# Side-chain swaps in an antibody Fv against an aldolase

The target is 2,4-dihydroxyhept-2-ene-1,7-dioic acid aldolase from Alphaproteobacteria.

Target sequence: MTRSATTTIHSTKAGSYLQQLCKHFGHKVEADFTPNSGWIKFGFGRADLSAEPDCLKMTATSDDPQALATLKQVLASHLERFAFREDLRIDWKE

Starting Fv, with heavy (HC) and light (LC) chains each numbered sequentially: VH: QVKLVQSGAEVKKPGASVKVSCKASGYTFTKANYAWVRQAPGQGLEWIGEINLRRRSTNYAQKFQGRATMTADTSTSTVYMELSSLRSEDTAVYYCARYTESKWTLAVWGQGTTVTVSS VL: DIQMTQSPSSLSASVGDRVTITCQASQDLLFEQNWYQQKPGKAPKLLIYYARILVSGVPSRFSGSGSGTDYTFTISSLQPEDIATYYCQQDDGPIHTFGGGTKVEIK

Predicted complex (target, then binder):
């Protein structure tokens, strides 16, 4: 049973964060991006990203609830690292 | 299905260079990241560096900067690691490994290549 | 380069014992931390990735936990075939680093 969670983050650096996330994980897993969309295939799930001028949307998908929880933590913590100059609010909705 | 086959054992003198090969089969060669890891006798694993063919980049541990060079030949699906200015402490088993991500696929390791550096 | 301090360097335990190995990183890894098993004369084998995700086919007695700089590997009930050296590894930065290893033996 496929499960997903979505978060929408308000930032004018959405495109930059999307790129940084996809480049970071693309080191060892399949990932790709354009200026306004991207995806990352983890071994335990998948992330889909989209960016508008002031908004980043991330959708995490997995078949396993525990893997989904881990994927949410992985994505949020890395975004917070890249966004060290902002206090981003990251709230997941399932 | 993915298999990494390494070149045979080498005996070298101090000051020489060694170039170890690692032939990959089973997957698209240019979409993968390959690492080199060594293990001296009785010692732990030591990461040397990586060559990422998808991103066209290399990264080396600080200890090996300037001595290690990683290259690839797409026509033969082979990655290489060359280590120069060899010393006796470079005596080790040298492994290549592949980072390939899928639900089933884990890092795949070659069989290892023993490099002995002695006077 | 990110340093990984693994402890203990060796341990001896009885079959059925709970075994715990720890690994401390010089900076937050954000779950980009792995565990490998190496049996004598063999290449290493990946057991756990992203700190917690068990590789398919690996026995459920193996587990990983932790966050930030502190990660733990556990064998809930040690078996004779678990005699090996275990390595933590980080792959958060561009330079991937192994811990010093923990040799596990049966009493």
């Amino acid at each position: 049973m496929t499960r997903s969670a979505t978060t929408t983050i308000h930032s004018t650096k959405a495109g930059s964060y999307l790129q940084q996330l996809c480049k970071h994980f693309g080191h060892k897993v399949e990932a790709d991006f354009t200026p306004n969309s991207g995806w990352i295939k983890f071994g335990f799930g998948r992330a889909d990203l989209s960016a508008e001028p002031d908004c980043l949307k991330m959708t995490a998908t997995s078949d396993d609830p525990q893997a989904l929880a881990t994927l949410k933590q992985v994505l949020a913590s890395h975004l917070e690292r890249f966004a060290f100059r902002e206090d981003l609010r990251i709230d997941w909705k399932e | 299905q993915v298999k990494l086959v390494q070149s045979g054992a080498e005996v070298k003198k101090p000051g020489a260079s060694v170039k170890v090969s690692c032939k990959a089969s089973g997957y698209t060669f240019t979409k993968a990241n390959y690492a080199w890891v060594r293990q001296a006798p009785g010692q732990g694993l030591e990461w040397i560096g990586e060559i990422n063919l998808r991103r066209r980049s290399t990264n080396y541990a600080q200890k090996f900067q300037g001595r290690a060079t990683m290259t690839a030949d797409t026509s033969t699906s082979t990655v290489y690691m060359e280590l120069s200015s060899l010393r006796s402490e470079d005596t080790a088993v040298y492994y290549c490994a592949r980072y390939t991500e899928s639900k089933w696929t884990l890092a795949v390791w070659g069989q290892g290549t023993t490099v002995t550096v002695s006077s | 380069d990110i340093q990984m301090t693994q402890s203990p360097s060796s341990l001896s335990a009885s079959v059925g014992d709970r075994v715990t190995i720890t690994c401390q990183a010089s900076q937050d890894l954000l779950f980009e931390q792995n565990w490998y098993q190496q049996k004598p004369g063999k290449a290493p084998k990946l057991l756990i990735y992203y700190a917690r995700i068990l590789v398919s086919g690996v026995p459920s007695r193996f587990s990983g936990s932790g966050s930030g700089t502190d990660y733990t590997f556990t064998i809930s009930s040690l078996q004779p075939e678990d005699i090996a050296t275990y390595y933590c590894q980080q792959d958060d930065g561009p330079i991937h680093t192994f811990g010093g290893g923990t040799k596990v033996e049966i009493k």

All structures and effects on binding here are a prediction model's presumably sensible guesses, not measurements.

## 1. LC Phe31Thr/Ile53Leu

LC Phe31 rests against target Gln73 and Val74, and LC Ile53 against target Phe44 and Thr70. The mutant scores below the starting design, which is retained.

Thr31 only grazes its partners, while Leu53 keeps both of its own and adds target Gln66. HC Arg54 gains hydrogen bonds to the target backbone, but lost hydrophobic packing at position 31 probably matters more.

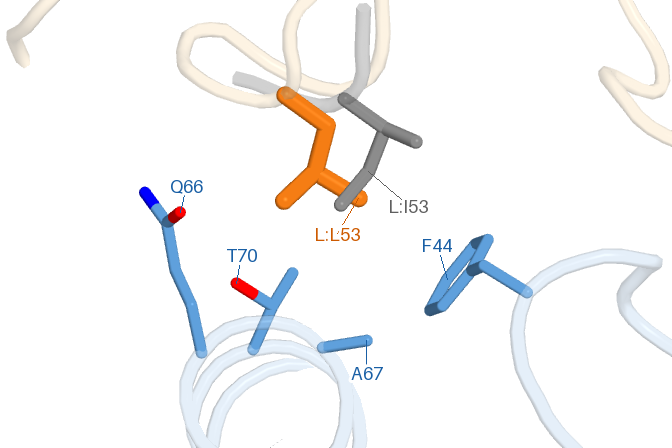
LC Ile53Leu beside target Phe44, Gln66 and Thr70, with the old side chain gray, the new one orange and target residues blue. Dashes in these pictures mark polar contacts in a single prediction; the text follows the consensus of the predictions, so the two can differ.

## 2. LC Leu29Lys/Phe31Val/Ile53Val

LC Leu29 brushes target Arg81, while LC Phe31 and Ile53 cover target Gln73, Val74, Phe44 and Thr70. Predicted binding is greatly reduced.

The mutant cannot be placed reliably on the target, so contacts offer no explanation.

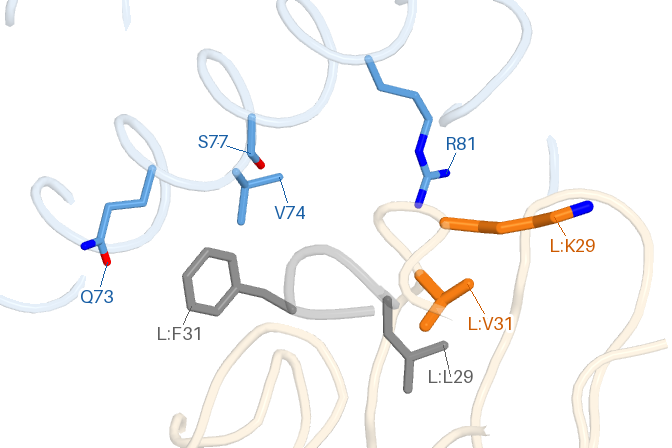
LC Leu29Lys/Phe31Val overlaid on the earlier pose, near target Gln73, Val74 and Arg81.

## 3. HC Ser57Glu and LC Ile53Leu/His96Asp

HC Ser57 and LC His96 make no consistent target contact; LC Ile53 touches target Phe44 and Thr70. This mutant outperforms the start in silico and becomes the best design so far.

Asp96 forms a salt bridge with target Lys28, which loses its bridge to LC Glu32. Leu53 again adds target Gln66, and Glu57 grazes target His27. The new charge pair plausibly helps, though no swap is isolated.

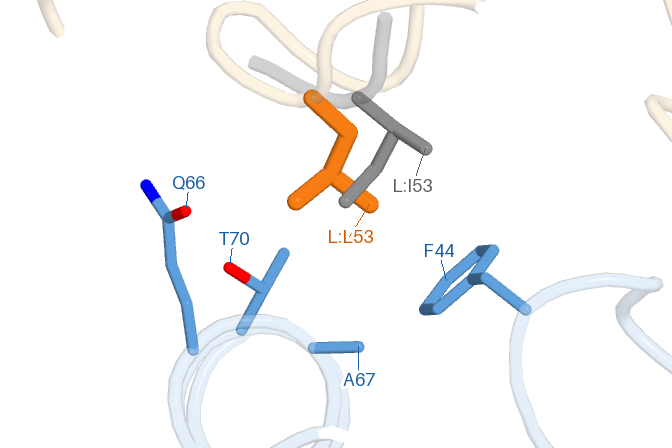
LC Ile53Leu among target Phe44, Gln66, Ala67 and Thr70.

## 4. LC Leu30Ala

LC Leu30 lies against target Ser77, His78 and Arg81. Predicted binding is improved, and the swap is carried forward.

Alanine keeps the first two contacts and releases Arg81. LC Phe31 now reaches target Ser77, and several hydrogen bonds rearrange. The smaller side chain may let the loop settle more comfortably against this target helix.

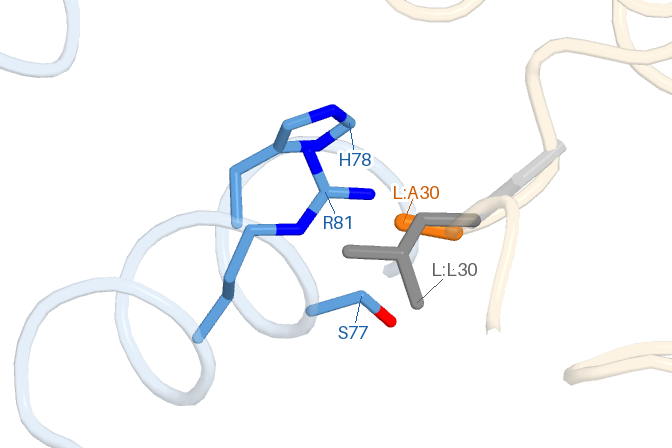
LC Leu30Ala beside target Ser77, His78 and Arg81.

## 5. HC Ser102Gly and LC Asp92Phe

HC Ser102 skims target Phe42, Gly43 and Phe44, and LC Asp92 forms a salt bridge with target Arg81. The mutant is a poorer predicted binder than the best design so far.

Gly102 makes only light contact. Phe92 leans on target His24 and Arg81, while LC Glu32 stops packing against His24. The ring probably cannot repay the lost charge pair.

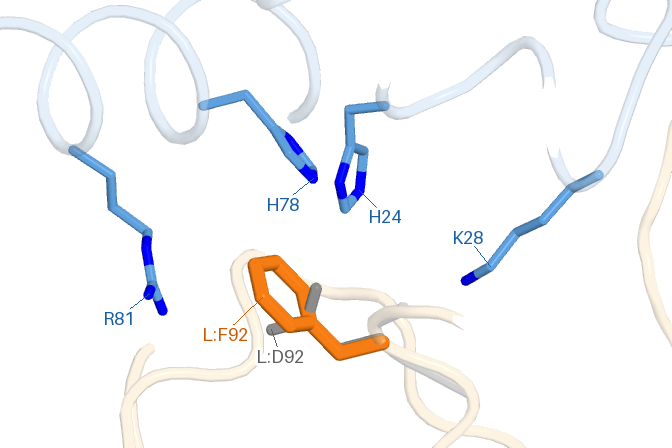
LC Asp92Phe near target His24 and Arg81.

## 6. HC Ser102Trp and LC Asp92Phe/Gly93Asn

HC Ser102 skims the target's Gly43 loop, LC Asp92 pairs with target Arg81, and LC Gly93 brushes target His24, His27 and Lys28. The combination underperforms in silico.

Trp102 packs against target Gly43 and bonds to it backbone to backbone, and Asn93 adds a backbone hydrogen bond to target Lys28. Phe92 again trades the salt bridge for packing, which may outweigh these additions.

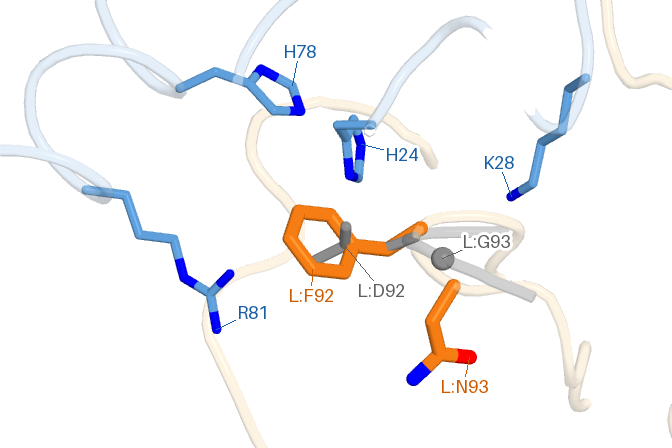
LC Asp92Phe/Gly93Asn near target His24, Lys28 and Arg81.

## 7. HC Glu50Leu/Arg54Gln and LC Phe31Gly

HC Glu50 hydrogen-bonds to target His27, and HC Arg54 to the target backbone at Gly26, His27 and Val29. LC Phe31 covers target Gln73, Val74 and Ser77. The mutant scores far below the best design so far.

Leu50 now rests on target Lys28, while Gln54 and Gly31 lose steady contact. Stripping hydrogen bonds from one patch and packing from another likely overwhelms the contacts gained elsewhere.

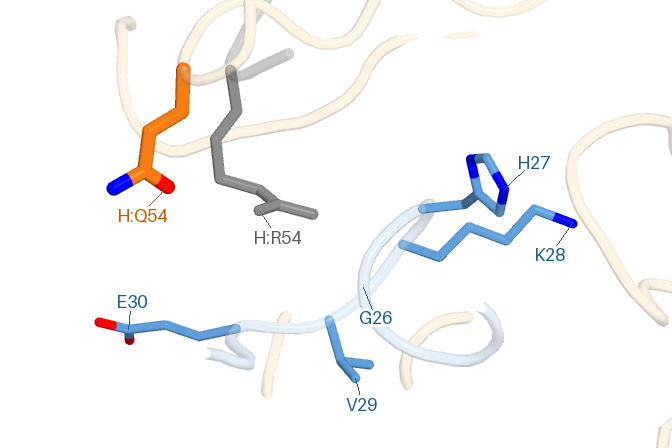
HC Arg54Gln beside target Gly26, His27 and Val29.

## 8. LC Asp92Phe

LC Asp92, the salt-bridge partner of target Arg81, now changes alone. Predicted binding is reduced.

The ring touches target His24, His78 and Arg81, yet this swap by itself is enough to set the design back. Complementing the arginine's charge appears more valuable than covering more surface.

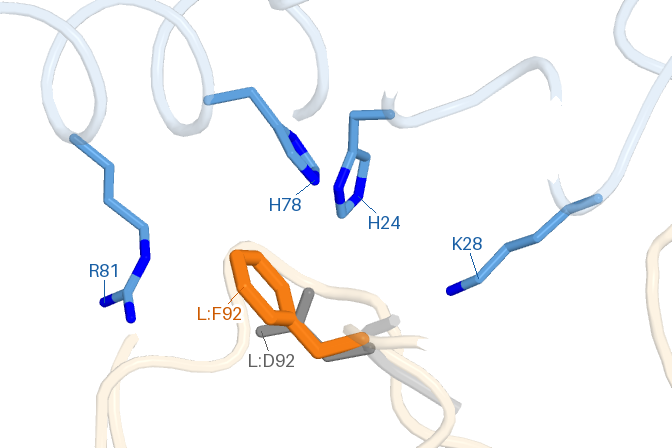
LC Asp92Phe among target His24, His78 and Arg81.

## 9. LC Ala30Gln/Glu32Asp/Tyr50Trp

LC Ala30 touches target Ser77 and His78, LC Glu32 packs against and hydrogen-bonds to target His24 and His78, and LC Tyr50 meets target Phe42, Phe44 and Val74. The result is a much poorer predicted binder.

Gln30 extends to target Arg81, which loses its hydrogen bond to the LC Asp28 backbone. The shorter Asp32 keeps its hydrogen bonds but loses its packing, and Trp50 adds target Thr70 and Leu71. Crowding at two positions and insufficient reach at the other could all contribute.

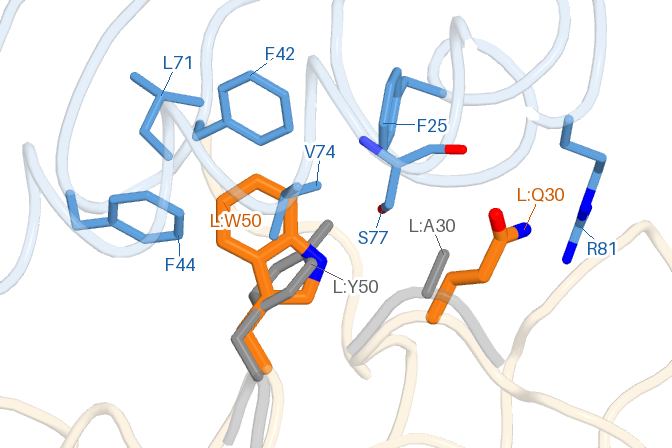
LC Ala30Gln/Tyr50Trp near target Phe42, Phe44, Leu71, Val74 and Arg81.

## 10. LC Leu29Glu/Ala30Tyr/Tyr49Gly

LC Leu29 grazes target Arg81, LC Ala30 sits against target Ser77 and His78, and the framework residue LC Tyr49 contacts target Phe44. This mutant underperforms badly in silico.

Glu29 and Gly49 make no stable contact. Tyr30 lies on target His78 and Arg81, and the LC Asp28 backbone bond disappears again. Bulk at position 30 and lost aromatic packing are both plausible causes.

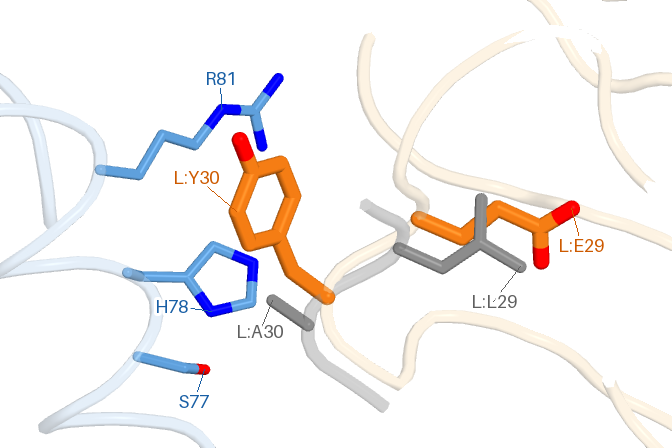
LC Leu29Glu/Ala30Tyr near target Ser77, His78 and Arg81.

## 11. HC Glu57His

In the best design so far, HC Glu57 hydrogen-bonds to target His27. The mutant scores below that design.

His57 only brushes His27, and HC Arg54 and Arg55 also lose contacts with it. A carboxylate seems the better partner for this histidine, and may help position the surrounding loop.

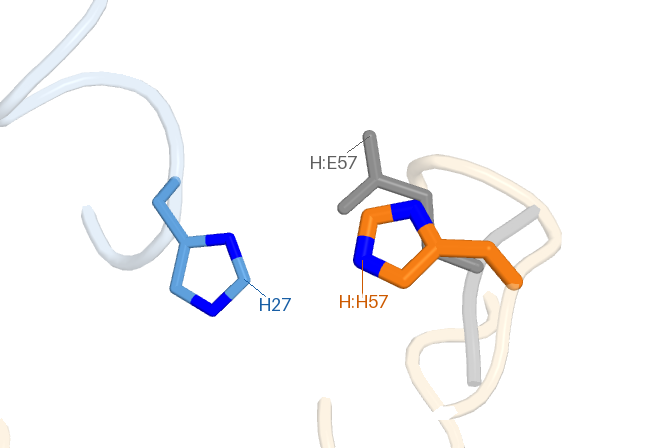
HC Glu57His beside target His27.

## 12. HC Glu50Ser and LC Phe31Trp/Arg52Leu

HC Glu50 bonds to target His27, and LC Phe31 covers target Gln73, Val74 and Ser77. LC Arg52 leans on target Thr70 and hydrogen-bonds to Gln73. With these swaps, predicted binding is reduced.

Ser50 loses contact, Trp31 no longer packs against Val74, and Leu52 merely skims the helix. The missing hydrogen bonds may be responsible, but a poor tryptophan fit cannot be excluded.

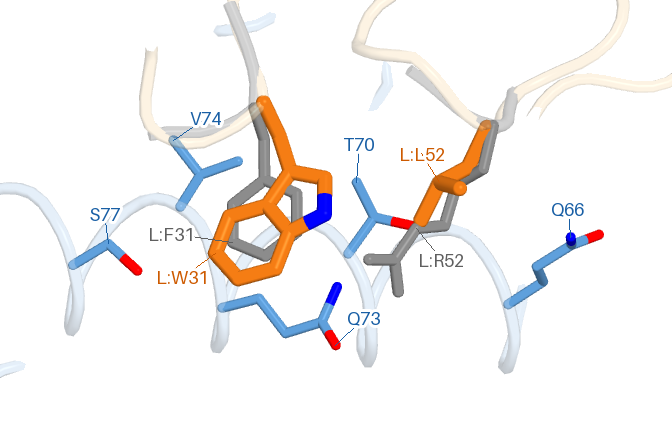
LC Phe31Trp/Arg52Leu along target Thr70, Gln73, Val74 and Ser77.

## 13. HC Trp104Gly and LC Phe31Leu

HC Trp104 packs against target Phe25, Lys28 and Val29, and LC Phe31 against target Gln73, Val74 and Ser77. The mutant is a better predicted binder, and both swaps are kept.

Gly104 scarcely reaches Lys28 and Val29, while Leu31 retains Gln73 and Val74. This thinner packing does not explain the gain. Removing the bulky tryptophan might relieve strain, but neither swap is tested alone.

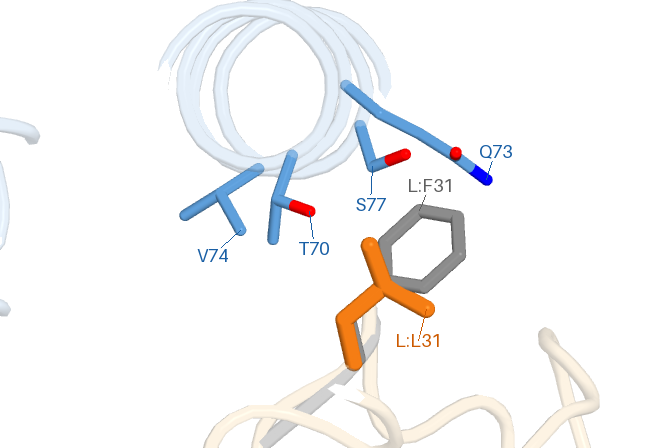
LC Phe31Leu beside target Gln73, Val74 and Ser77.

## 14. HC Ser102Gly and LC Asp92Phe

In the updated design, HC Ser102 shares a backbone-to-backbone hydrogen bond with target Gly43, and LC Asp92 still pairs with target Arg81. The mutant scores below the best design so far.

Gly102 preserves the bond, which needs no side chain. Phe92 packs against target His24 and Arg81, leaving the lost salt bridge as the likelier cause.

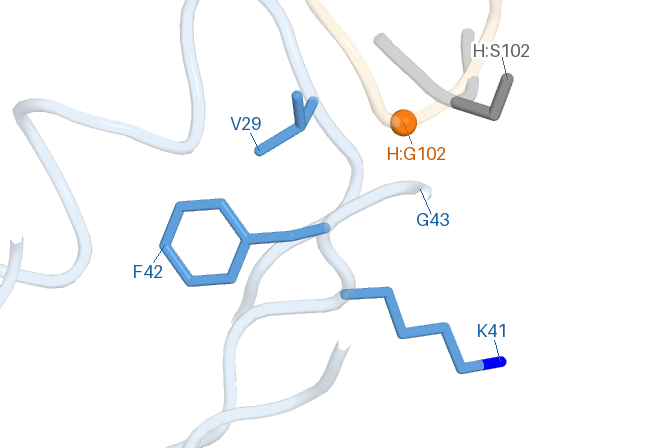
HC Ser102Gly near target Phe42 and Gly43.

## 15. HC Lys103Trp and LC Tyr49Ile/Asp92Asn

HC Lys103 lightly touches target Val29 and Phe42, LC Tyr49 rests on target Phe44, and LC Asp92 bridges to target Arg81. Predicted binding is reduced.

Trp103 and Ile49 both pack against Phe44, and Asn92 hydrogen-bonds to Arg81. Asparagine resembles aspartate without its charge, so the result fits a need for that charge, although the other swaps may contribute.

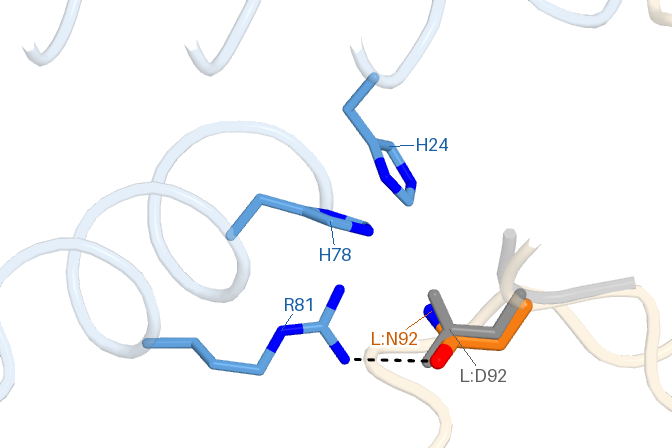
LC Asp92Asn beside target His24, His78 and Arg81.

## 16. HC Glu101Val and LC Asp92Phe

HC Glu101 grazes target Lys28, Val29 and Glu30, while LC Asp92 pairs with target Arg81. The mutant underperforms the best design so far in silico.

Val101 remains peripheral. Phe92 contacts target His24, His78 and Arg81 and adds a backbone hydrogen bond to His24, apparently still too little to replace the salt bridge.

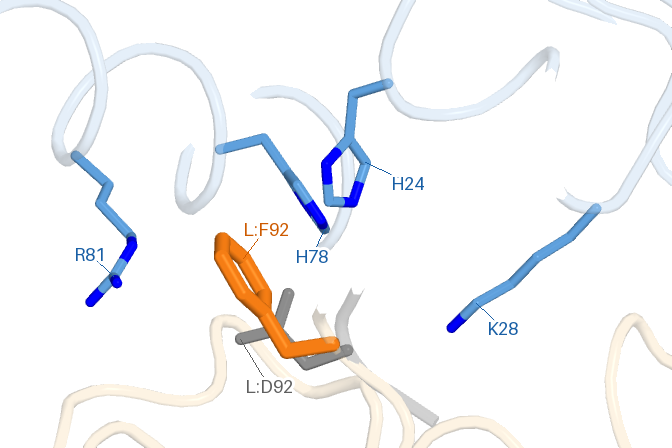
LC Asp92Phe with target His24, Lys28, His78 and Arg81.

## What the predictions favor

Mutant 13 is the overall best and scores far above the start, with a confidently predicted interface. It carries HC Ser57Glu/Trp104Gly and LC Leu30Ala/Phe31Leu/Ile53Leu/His96Asp.

Final sequence: VH: QVKLVQSGAEVKKPGASVKVSCKASGYTFTKANYAWVRQAPGQGLEWIGEINLRRRETNYAQKFQGRATMTADTSTSTVYMELSSLRSEDTAVYYCARYTESKGTLAVWGQGTTVTVSS VL: DIQMTQSPSSLSASVGDRVTITCQASQDLALEQNWYQQKPGKAPKLLIYYARLLVSGVPSRFSGSGSGTDYTFTISSLQPEDIATYYCQQDDGPIDTFGGGTKVEIK

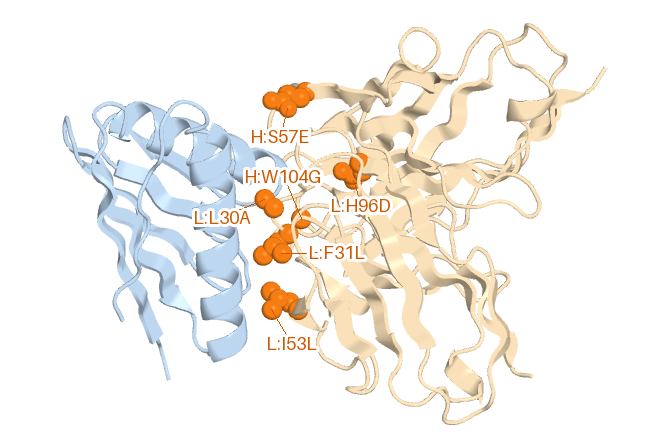
The final complex, with the target pale blue, the binder pale orange and side chains that differ from the start as orange spheres.

The predictions favor acidic side chains facing the target's basic residues and histidines. LC Asp92 pairs with target Arg81, LC Asp96 with Lys28, LC Glu32 with His24 and His78, and HC Glu50 and Glu57 with His27. Single swaps support Asp92 and Glu57 directly. HC Asn52 and Arg54 supply hydrogen bonds to the target backbone around His27.

The target's hydrophobic patch of Phe42, Phe44 and Val74 is met by tyrosines at LC 49 and 50 and leucines at LC 31 and 53, though the evidence here comes only from combined swaps. Small alanine is favored at LC 30, and glycine is at least tolerated at HC 104.

The predictions argue against bulk at LC 30, shrinking LC 31 below leucine, and removing the partners of target His27. Most consistently, they disfavor trading the LC Asp92 salt bridge for aromatic packing, even when the ring touches more of the target.